Scientist: The target is the Methylamine utilisation protein MauE domain-containing protein.

Target sequence: MKLTTVSAWAMAALLGTSAVNHLRKPEFYYVMVPPELCTDKGGRFGVMTRRQWVLASAAPEALAAVGLLLPGTRKAAATATAAMYVGFTAGHVSALRRAWGPDGSPKARWIHAVRLPLQAPLVAWAWSLRKA

Starting minibinder: GKAKKFYLLMIKVAKRAVEKSPDDETAKKRALAMLELAEEAVEDSDIDEDEKNDYFNGWLDEREEALEKYDKKLD

This is the structural model for those sequences.
């Protein structure tokens, strides 16, 4: 068994677990949803509640997890996963900018400053699976 | 409700796509096992407790239509 195949299974487990948790415990993910996009927070670009955003995001994570388990779809799923983590990085940049705005706090600044660099290893990991 | 029905449809379609995939049977069994865990999570969830939201329901309707079209192509 190739190490890269085991690595693909590991990321599939991570994404699958994340998708399940989005469905079972969506409130754990509310902190990751920009309030500007949320109707329940009065966001100026609100289209869905925080819960609805979390629930909607479970679908691409679950599909990516399944895609990583199949050699025939693994490259496409790995690419999609890397794109999702890049997208999450952009969201973290937005959240960090908000932490320095009028409604920000020193705690929010610290939290998002730490969370942002954690996305880079995830993107690199997902990208590496395109050849697993 | 509508959200739960959507995710169960998504899982059904994904299972059919896995079954028709040219990948080896061991890989397909792993993918099917993950889909069965996801199905259990959806069935056990309170996913339909959200308040009404026309945008979210529209999002679900558009995706459901796309899933049904894809499922028919698998036949």
């Amino acid at each position: 068994m190739k190490l890269t195949t085991v690595s693909a299974w590991a990321m599939a487990a991570l994404l699958g677990t994340s998708a399940v948790n989005h469905l079972r415990k969506p409130e754990f993910y509310y902190v990751m949803v920009p309030p500007e996009l949320c109707t329940d927070k009065g966001g100026r670009f609100g289209v869905m509640t925080r819960r609805q955003w979390v629930l909607a995001s479970a679908a691409p994570e679950a599909l990516a997890a399944v895609g990583l388990l199949l050699p025939g779809t693994r490259k496409a799923a790995a690419t999609a996963t890397a794109a999702m983590y890049v997208g999450f990085t952009a969201g973290h940049v937005s959240a960090l900018r908000r932490a320095w705005g009028p409604d920000g706090s020193p705690k929010a600044r610290w939290i998002h400053a730490v969370r942002l660099p954690l996305q880079a290893p995830l993107v690199a990991w997902a990208w590496s699976l395109r050849k697993a | 409700g509508k959200a739960k029905k959507f995710y169960l449809l998504m899982i059904k379609v994904a299972k059919r796509a896995v079954e028709k995939s040219p990948d080896d049977e061991t890989a397909k069994k792993r993918a099917l096992a993950m889909l069965e865990l996801a199905e259990e999570a959806v069935e056990d969830s309170d996913i339909d407790e959200d308040e009404k939201n026309d945008y979210f329901n529209g999002w679900l309707d558009e995706r459901e239509e796309a899933l049904e079209k894809y499922d028919k192509k698998l036949d």

Every structure and effect here is predicted, and none rests on a binding measurement.

What would you expect tryptophan in place of the binder's Met10, with glutamate in place of Asp46, to do to binding?

Colleague: Neither original residue has reliable contacts, since the starting design cannot be placed confidently. The predicted effect is about nil. The variant's placement is just as uncertain, and the starting design remains the incumbent.

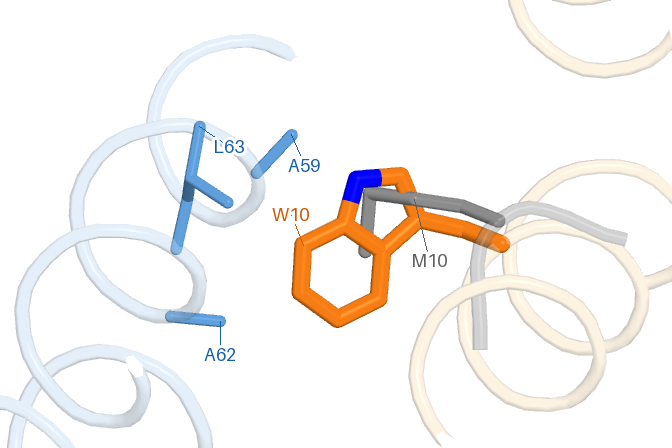
Tryptophan in place of Met10 near target Ala59, Ala62 and Leu63, with the old side chain gray, the new orange and target residues blue. Here and below, any dashes link polar atoms that lie close in one sampled model; the description keeps to bonds found in a majority of the models.

Scientist: Is tryptophan in place of Ala41, with phenylalanine in place of Asp50, deleterious?

Colleague: These residues, in the binder's second helix and the following loop, also lack known partners. Yes, the pair is predicted to be deleterious and is dropped. No trustworthy pose emerges to explain why.

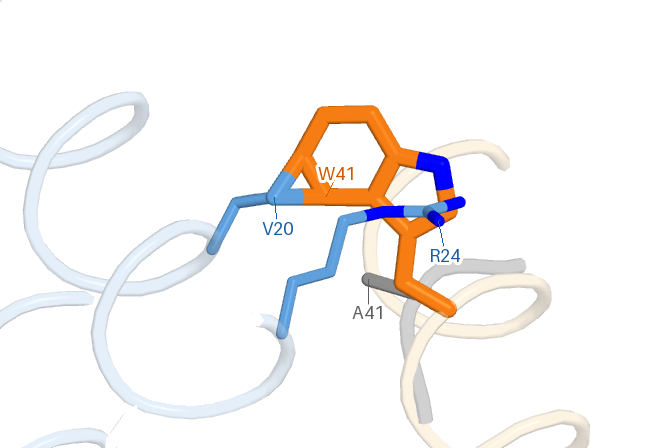
Tryptophan in place of Ala41, with target Val20 and Arg24.

Scientist: How does binding change with phenylalanine in place of both Tyr7 and Tyr55, plus serine in place of Lys28?

Colleague: That is one replacement per helix, all at sites without established contacts. Predicted binding erodes, so the incumbent stays. With the docking still unsettled, I cannot single out a cause.

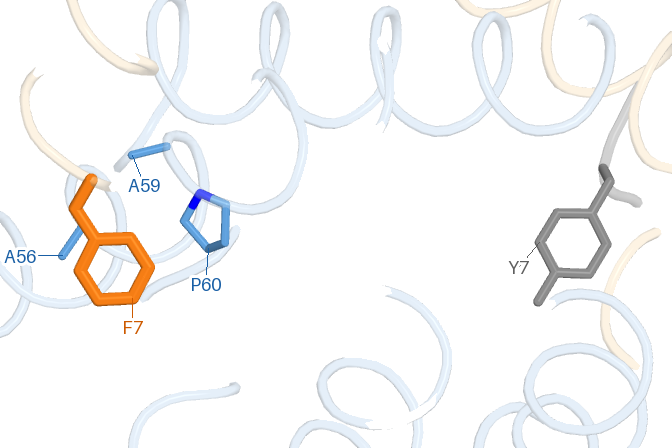
Phenylalanine in place of Tyr7, with target Ala56, Ala59 and Pro60, the old binder overlaid on the new pose.

Scientist: Does phenylalanine in place of Tyr55, still without a known partner, damage the interface on its own?

Colleague: No, predicted binding holds, though the replacement is not kept. The ring now rests against the target's Val47 and Met48, a greasy loop patch that apparently does not require the hydroxyl.

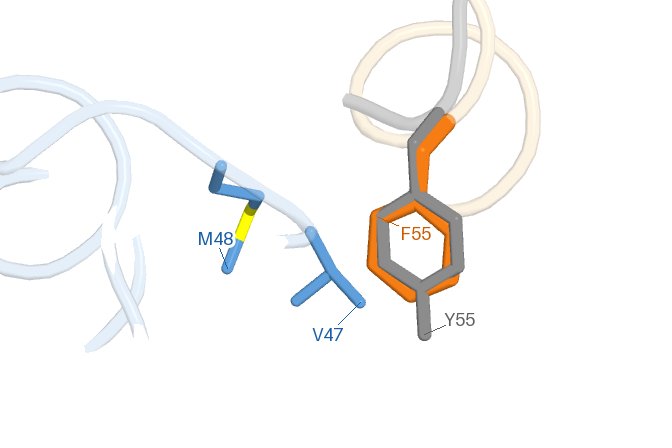
Phenylalanine in place of Tyr55, with target Val47 and Met48.

Scientist: Does lysine in place of Glu49, a loop residue with no defined contacts, reduce binding?

Colleague: No, it increases predicted binding, and this variant becomes the incumbent. Lys49 just grazes the target's Arg51. Both are positive, so that contact does not readily explain the gain.

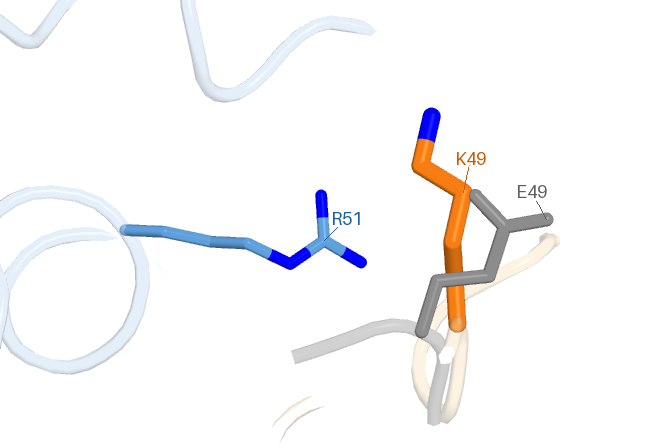
Lysine in place of Glu49, with target Arg51.

Scientist: Met34, in the second helix, lies against the target's Ala12, Ala65, Val66 and Leu69. What would isoleucine in its place do?

Colleague: Probably nothing to predicted binding, so methionine stays. Isoleucine retains only Val66 and Leu69, but binder Ala41 and Asp44 pick up the target's Arg24, and Val42 its Leu23. Those gains may offset the shorter reach.

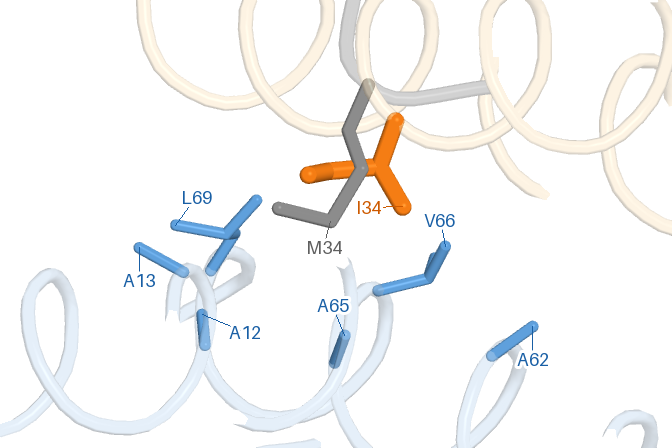
Isoleucine in place of Met34, with target Ala12, Ala13, Ala62, Ala65, Val66 and Leu69.

Scientist: Lys28 only brushes the target's Leu70. Is isoleucine in its place deleterious?

Colleague: Yes, severely so in the prediction, and it is discarded. The binder no longer docks convincingly. Losing such a faint contact hardly accounts for that; perhaps a branched hydrophobic residue suits this helix position poorly.

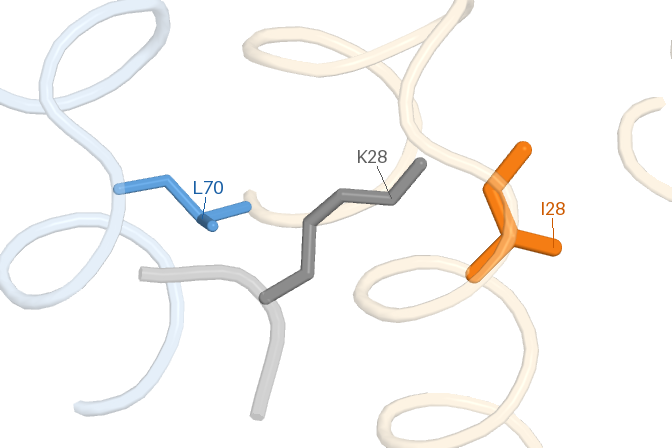
Isoleucine in place of Lys28, with target Leu70, the variant overlaid on the earlier design's pose.

Scientist: Ala38, also in the second helix, has no lasting target contact. How does valine in its place change binding?

Colleague: It greatly boosts predicted binding, giving a new incumbent. Val38 reaches the target's Ala62, while binder Ala41 and Asp44 settle against target Arg24, and Val42 against Leu23. The two extra methyl groups plausibly fill a gap and seat the helix.

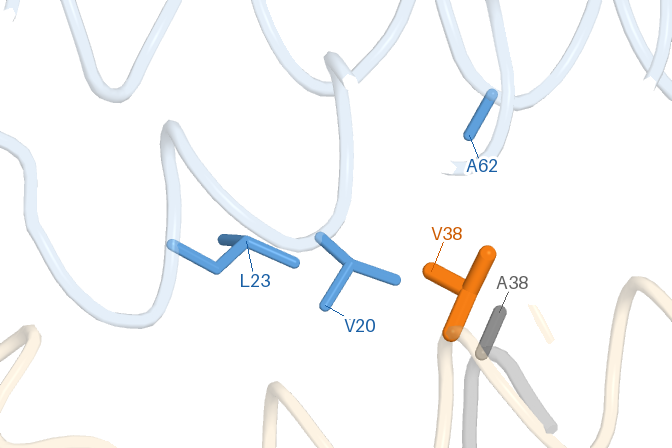
Valine in place of Ala38, with target Val20, Leu23 and Ala62.

Scientist: Ala27 skims the target's Leu69, Leu70 and Pro71, and Lys28 skims Leu70. Does glutamate in place of both damage the interface?

Colleague: Yes, predicted binding suffers badly, and the pair is rejected. The pose becomes unreliable. Two acids beside a nonpolar patch may be costly, though their separate effects are unknown.

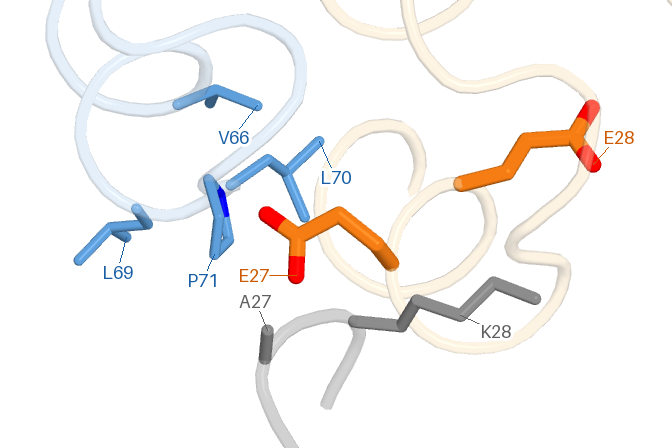
Glutamate in place of Ala27 and Lys28, with target Val66, Leu69, Leu70 and Pro71, the variant overlaid on the earlier design's pose.

Scientist: Does serine in place of Asp23, with alanine in place of Arg30 and methionine in place of Glu64, reduce binding?

Colleague: Asp23, in a loop, sits against the target's Leu70 and Pro71 and hydrogen-bonds to its Gly72 backbone. Arg30 meets target Trp9, and Glu64 has no regular partner. Predicted binding increases, and all three are carried forward.

Ser23 touches Leu70 and Pro71 only lightly, Ala30 keeps Trp9, and Met64 stays clear. Binder Phe6 gains target Ala59, while Tyr7 gains Ala58 and a hydrogen bond to the Ala59 backbone. Shedding charge near a hydrophobic surface may help, but no single replacement can take the credit.

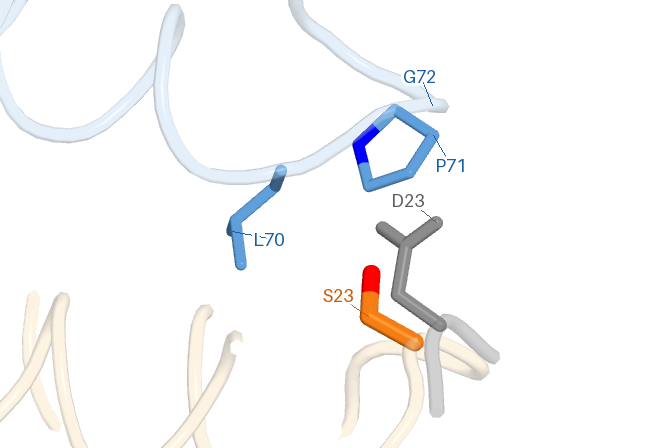
Serine in place of Asp23, with target Leu70, Pro71 and Gly72.

Scientist: What would you expect from tyrosine in place of Asp44, phenylalanine in place of Glu51 and leucine in place of Phe56?

Colleague: Asp44 forms a salt bridge with the target's Arg24. Glu51 contacts target Thr49 and bonds through its backbone to Gln52, and Phe56 covers target Met48 and Gln52. The set probably weakens binding and is not kept.

Phe51 finds target Gln52 and Leu55, but Tyr44 has no stable partner and Leu56 scarcely reaches Met48. The lost salt bridge and aromatic packing could both contribute, as could hydrogen bonds lost by binder Asp46 and Asn53.

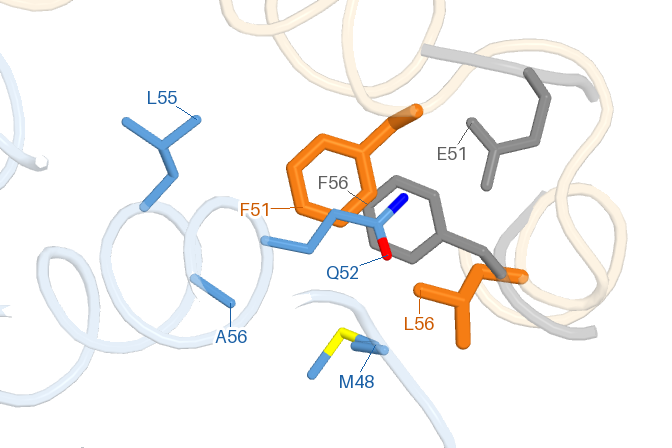
Phenylalanine in place of Glu51 and leucine in place of Phe56, with target Met48, Gln52, Leu55 and Ala56, the old binder overlaid on the new pose.

Scientist: Met34 now touches the target's Ala12, Gly16, Ala65 and Leu69. Is isoleucine in its place deleterious in this incumbent?

Colleague: No, it is predicted to be neutral, and methionine remains. Isoleucine keeps Ala65 and Leu69. Binder Thr26 gains target Trp9 and Ala30 gains Leu69, while Val42 loses Leu23. The site seems to accept either hydrophobic shape through small rearrangements.

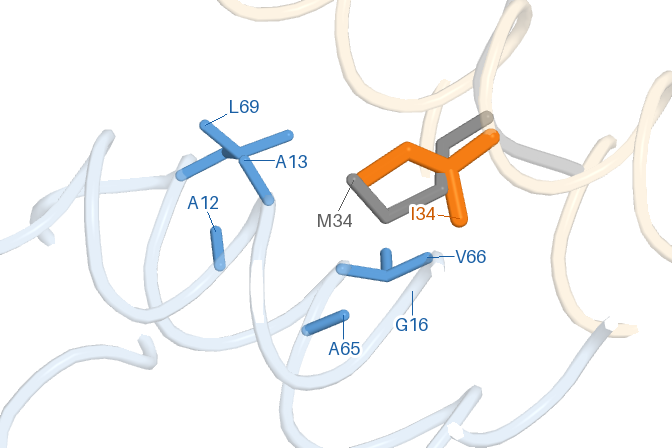
Isoleucine in place of Met34, with target Ala12, Ala13, Gly16, Ala65, Val66 and Leu69.

Scientist: How does binding respond to isoleucine in place of Ser23, tyrosine in place of Ala41 and aspartate in place of Lys49?

Colleague: Ser23 grazes the target's Leu70 and Pro71, Ala41 nestles among its Val20, Leu23 and Arg24, and Lys49 now lies along its Arg51. Predicted binding erodes, leaving the incumbent unchanged.

Ile23 contacts Trp9 and Pro71, but Tyr41 keeps only Arg24 and Asp49 hardly meets Arg51. Binder Met34 also loses target Ala12 and Gly16. Tyrosine may be too bulky here, as tryptophan may have been, but neither is tested alone.

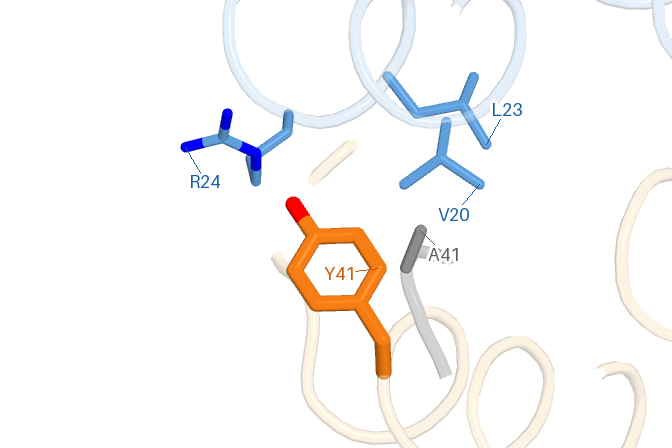
Tyrosine in place of Ala41, with target Val20, Leu23 and Arg24.

Scientist: Does glutamate alone in place of Lys49, the partner of target Arg51, damage the interface?

Colleague: Yes, binding likely suffers, so lysine stays. Glutamate makes only glancing contact with Arg51 despite its opposite charge. Lysine's longer chain may pack better, which would also fit the aspartate variant and the earlier gain.

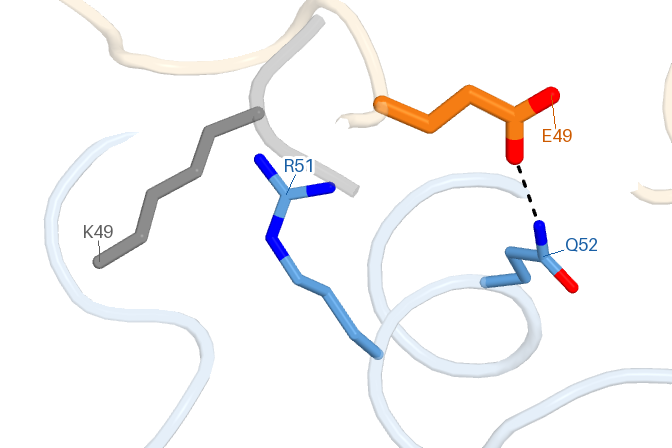
Glutamate in place of Lys49, with target Arg51 and Gln52.

Scientist: Does phenylalanine in place of Tyr7, with tyrosine in place of Leu32, reduce binding?

Colleague: Tyr7, in the first helix, contacts the target's Leu23, Ala58 and Ala59 and hydrogen-bonds to its Leu55 and Ala59 backbone. Leu32 has no persistent contact. Predicted binding increases, making this the incumbent.

Phe7 keeps the packing without the hydrogen bonds, and Tyr32 stays off the target. This nonpolar site may prefer a plain ring, but Tyr32 could matter indirectly, and Phe7 also appears in an earlier, poorer variant.

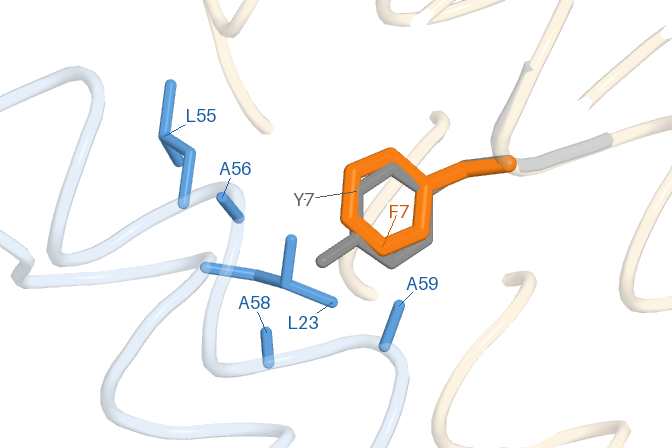
Phenylalanine in place of Tyr7, with target Leu23, Leu55, Ala56, Ala58 and Ala59.

Scientist: What would leucine in place of Phe7 do, given the ring's contacts with target Leu23, Ala58 and Ala59?

Colleague: It probably weakens binding sharply, so Phe7 stays. Leucine only brushes Leu23 and Ala59. Binder Phe6 loses target Ala59, Met34 loses Val66, and Ser45 loses its hydrogen bond to the Leu23 backbone. The ring's bulk seems to anchor the surrounding interface.

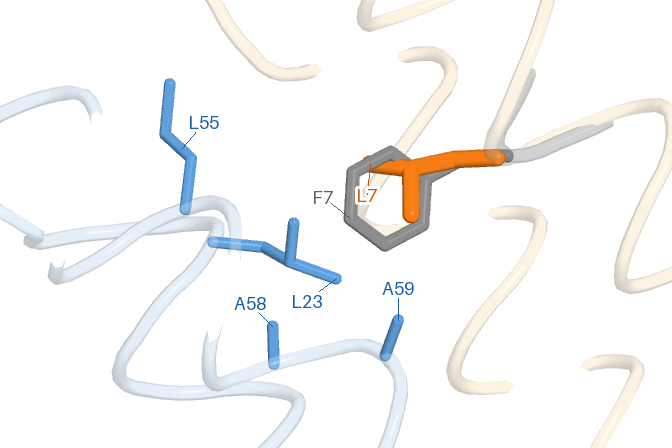
Leucine in place of Phe7, with target Leu23, Leu55, Ala58 and Ala59.

Scientist: Val38 rests on the target's Ala62. Is isoleucine in its place deleterious?

Colleague: No, the prediction is neutral, and valine is retained. Isoleucine meets the same Ala62, suggesting that valine already fills the useful space.

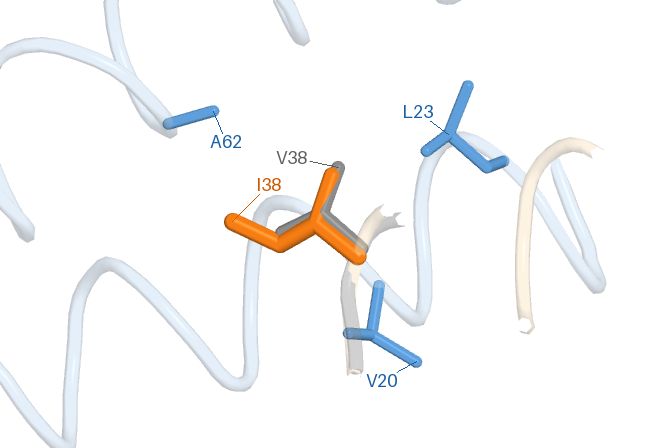
Isoleucine in place of Val38, with target Val20, Leu23 and Ala62.

Scientist: Which design is best overall?

Colleague: The one carrying Phe7, Ser23, Ala30, Tyr32, Val38, Lys49 and Met64. It docks confidently and is predicted to bind far better than the start.

Final sequence: GKAKKFFLLMIKVAKRAVEKSPSDETAKKAAYAMLELVEEAVEDSDIDKDEKNDYFNGWLDERMEALEKYDKKLD

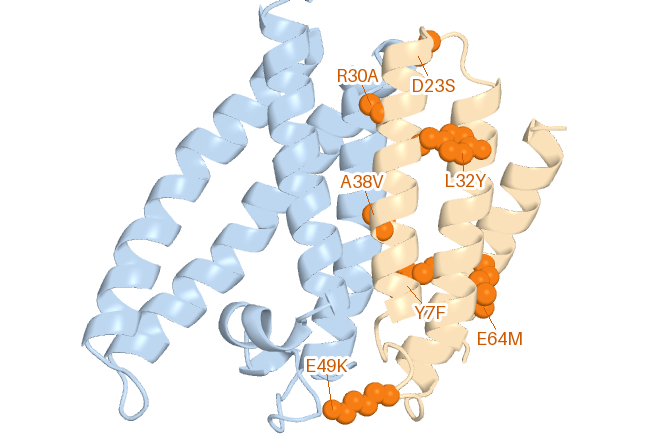
The whole final complex, with the target pale blue, the binder pale orange and side chains differing from the start as orange spheres.

Scientist: What does this target want from a binder?

Colleague: The predictions favor hydrophobic side chains sized to its alanine-rich helices. That means an aromatic ring at binder position 7 against target Leu23, Ala58 and Ala59, valine or isoleucine at 38 over Ala62, and methionine or isoleucine at 34 near Leu69. Position 41 probably needs to stay small.

Around that core, the favored design pairs binder Glu40 and Asp44 with target Arg24, lays Lys49 along Arg51, and sets aromatic residues 55 and 56 against Met48. The predictions argue against leucine at 7, alanine at 38, isoleucine at 28, paired glutamates at 27 and 28, and an acid at 49, however attractive the neighboring arginine makes it look.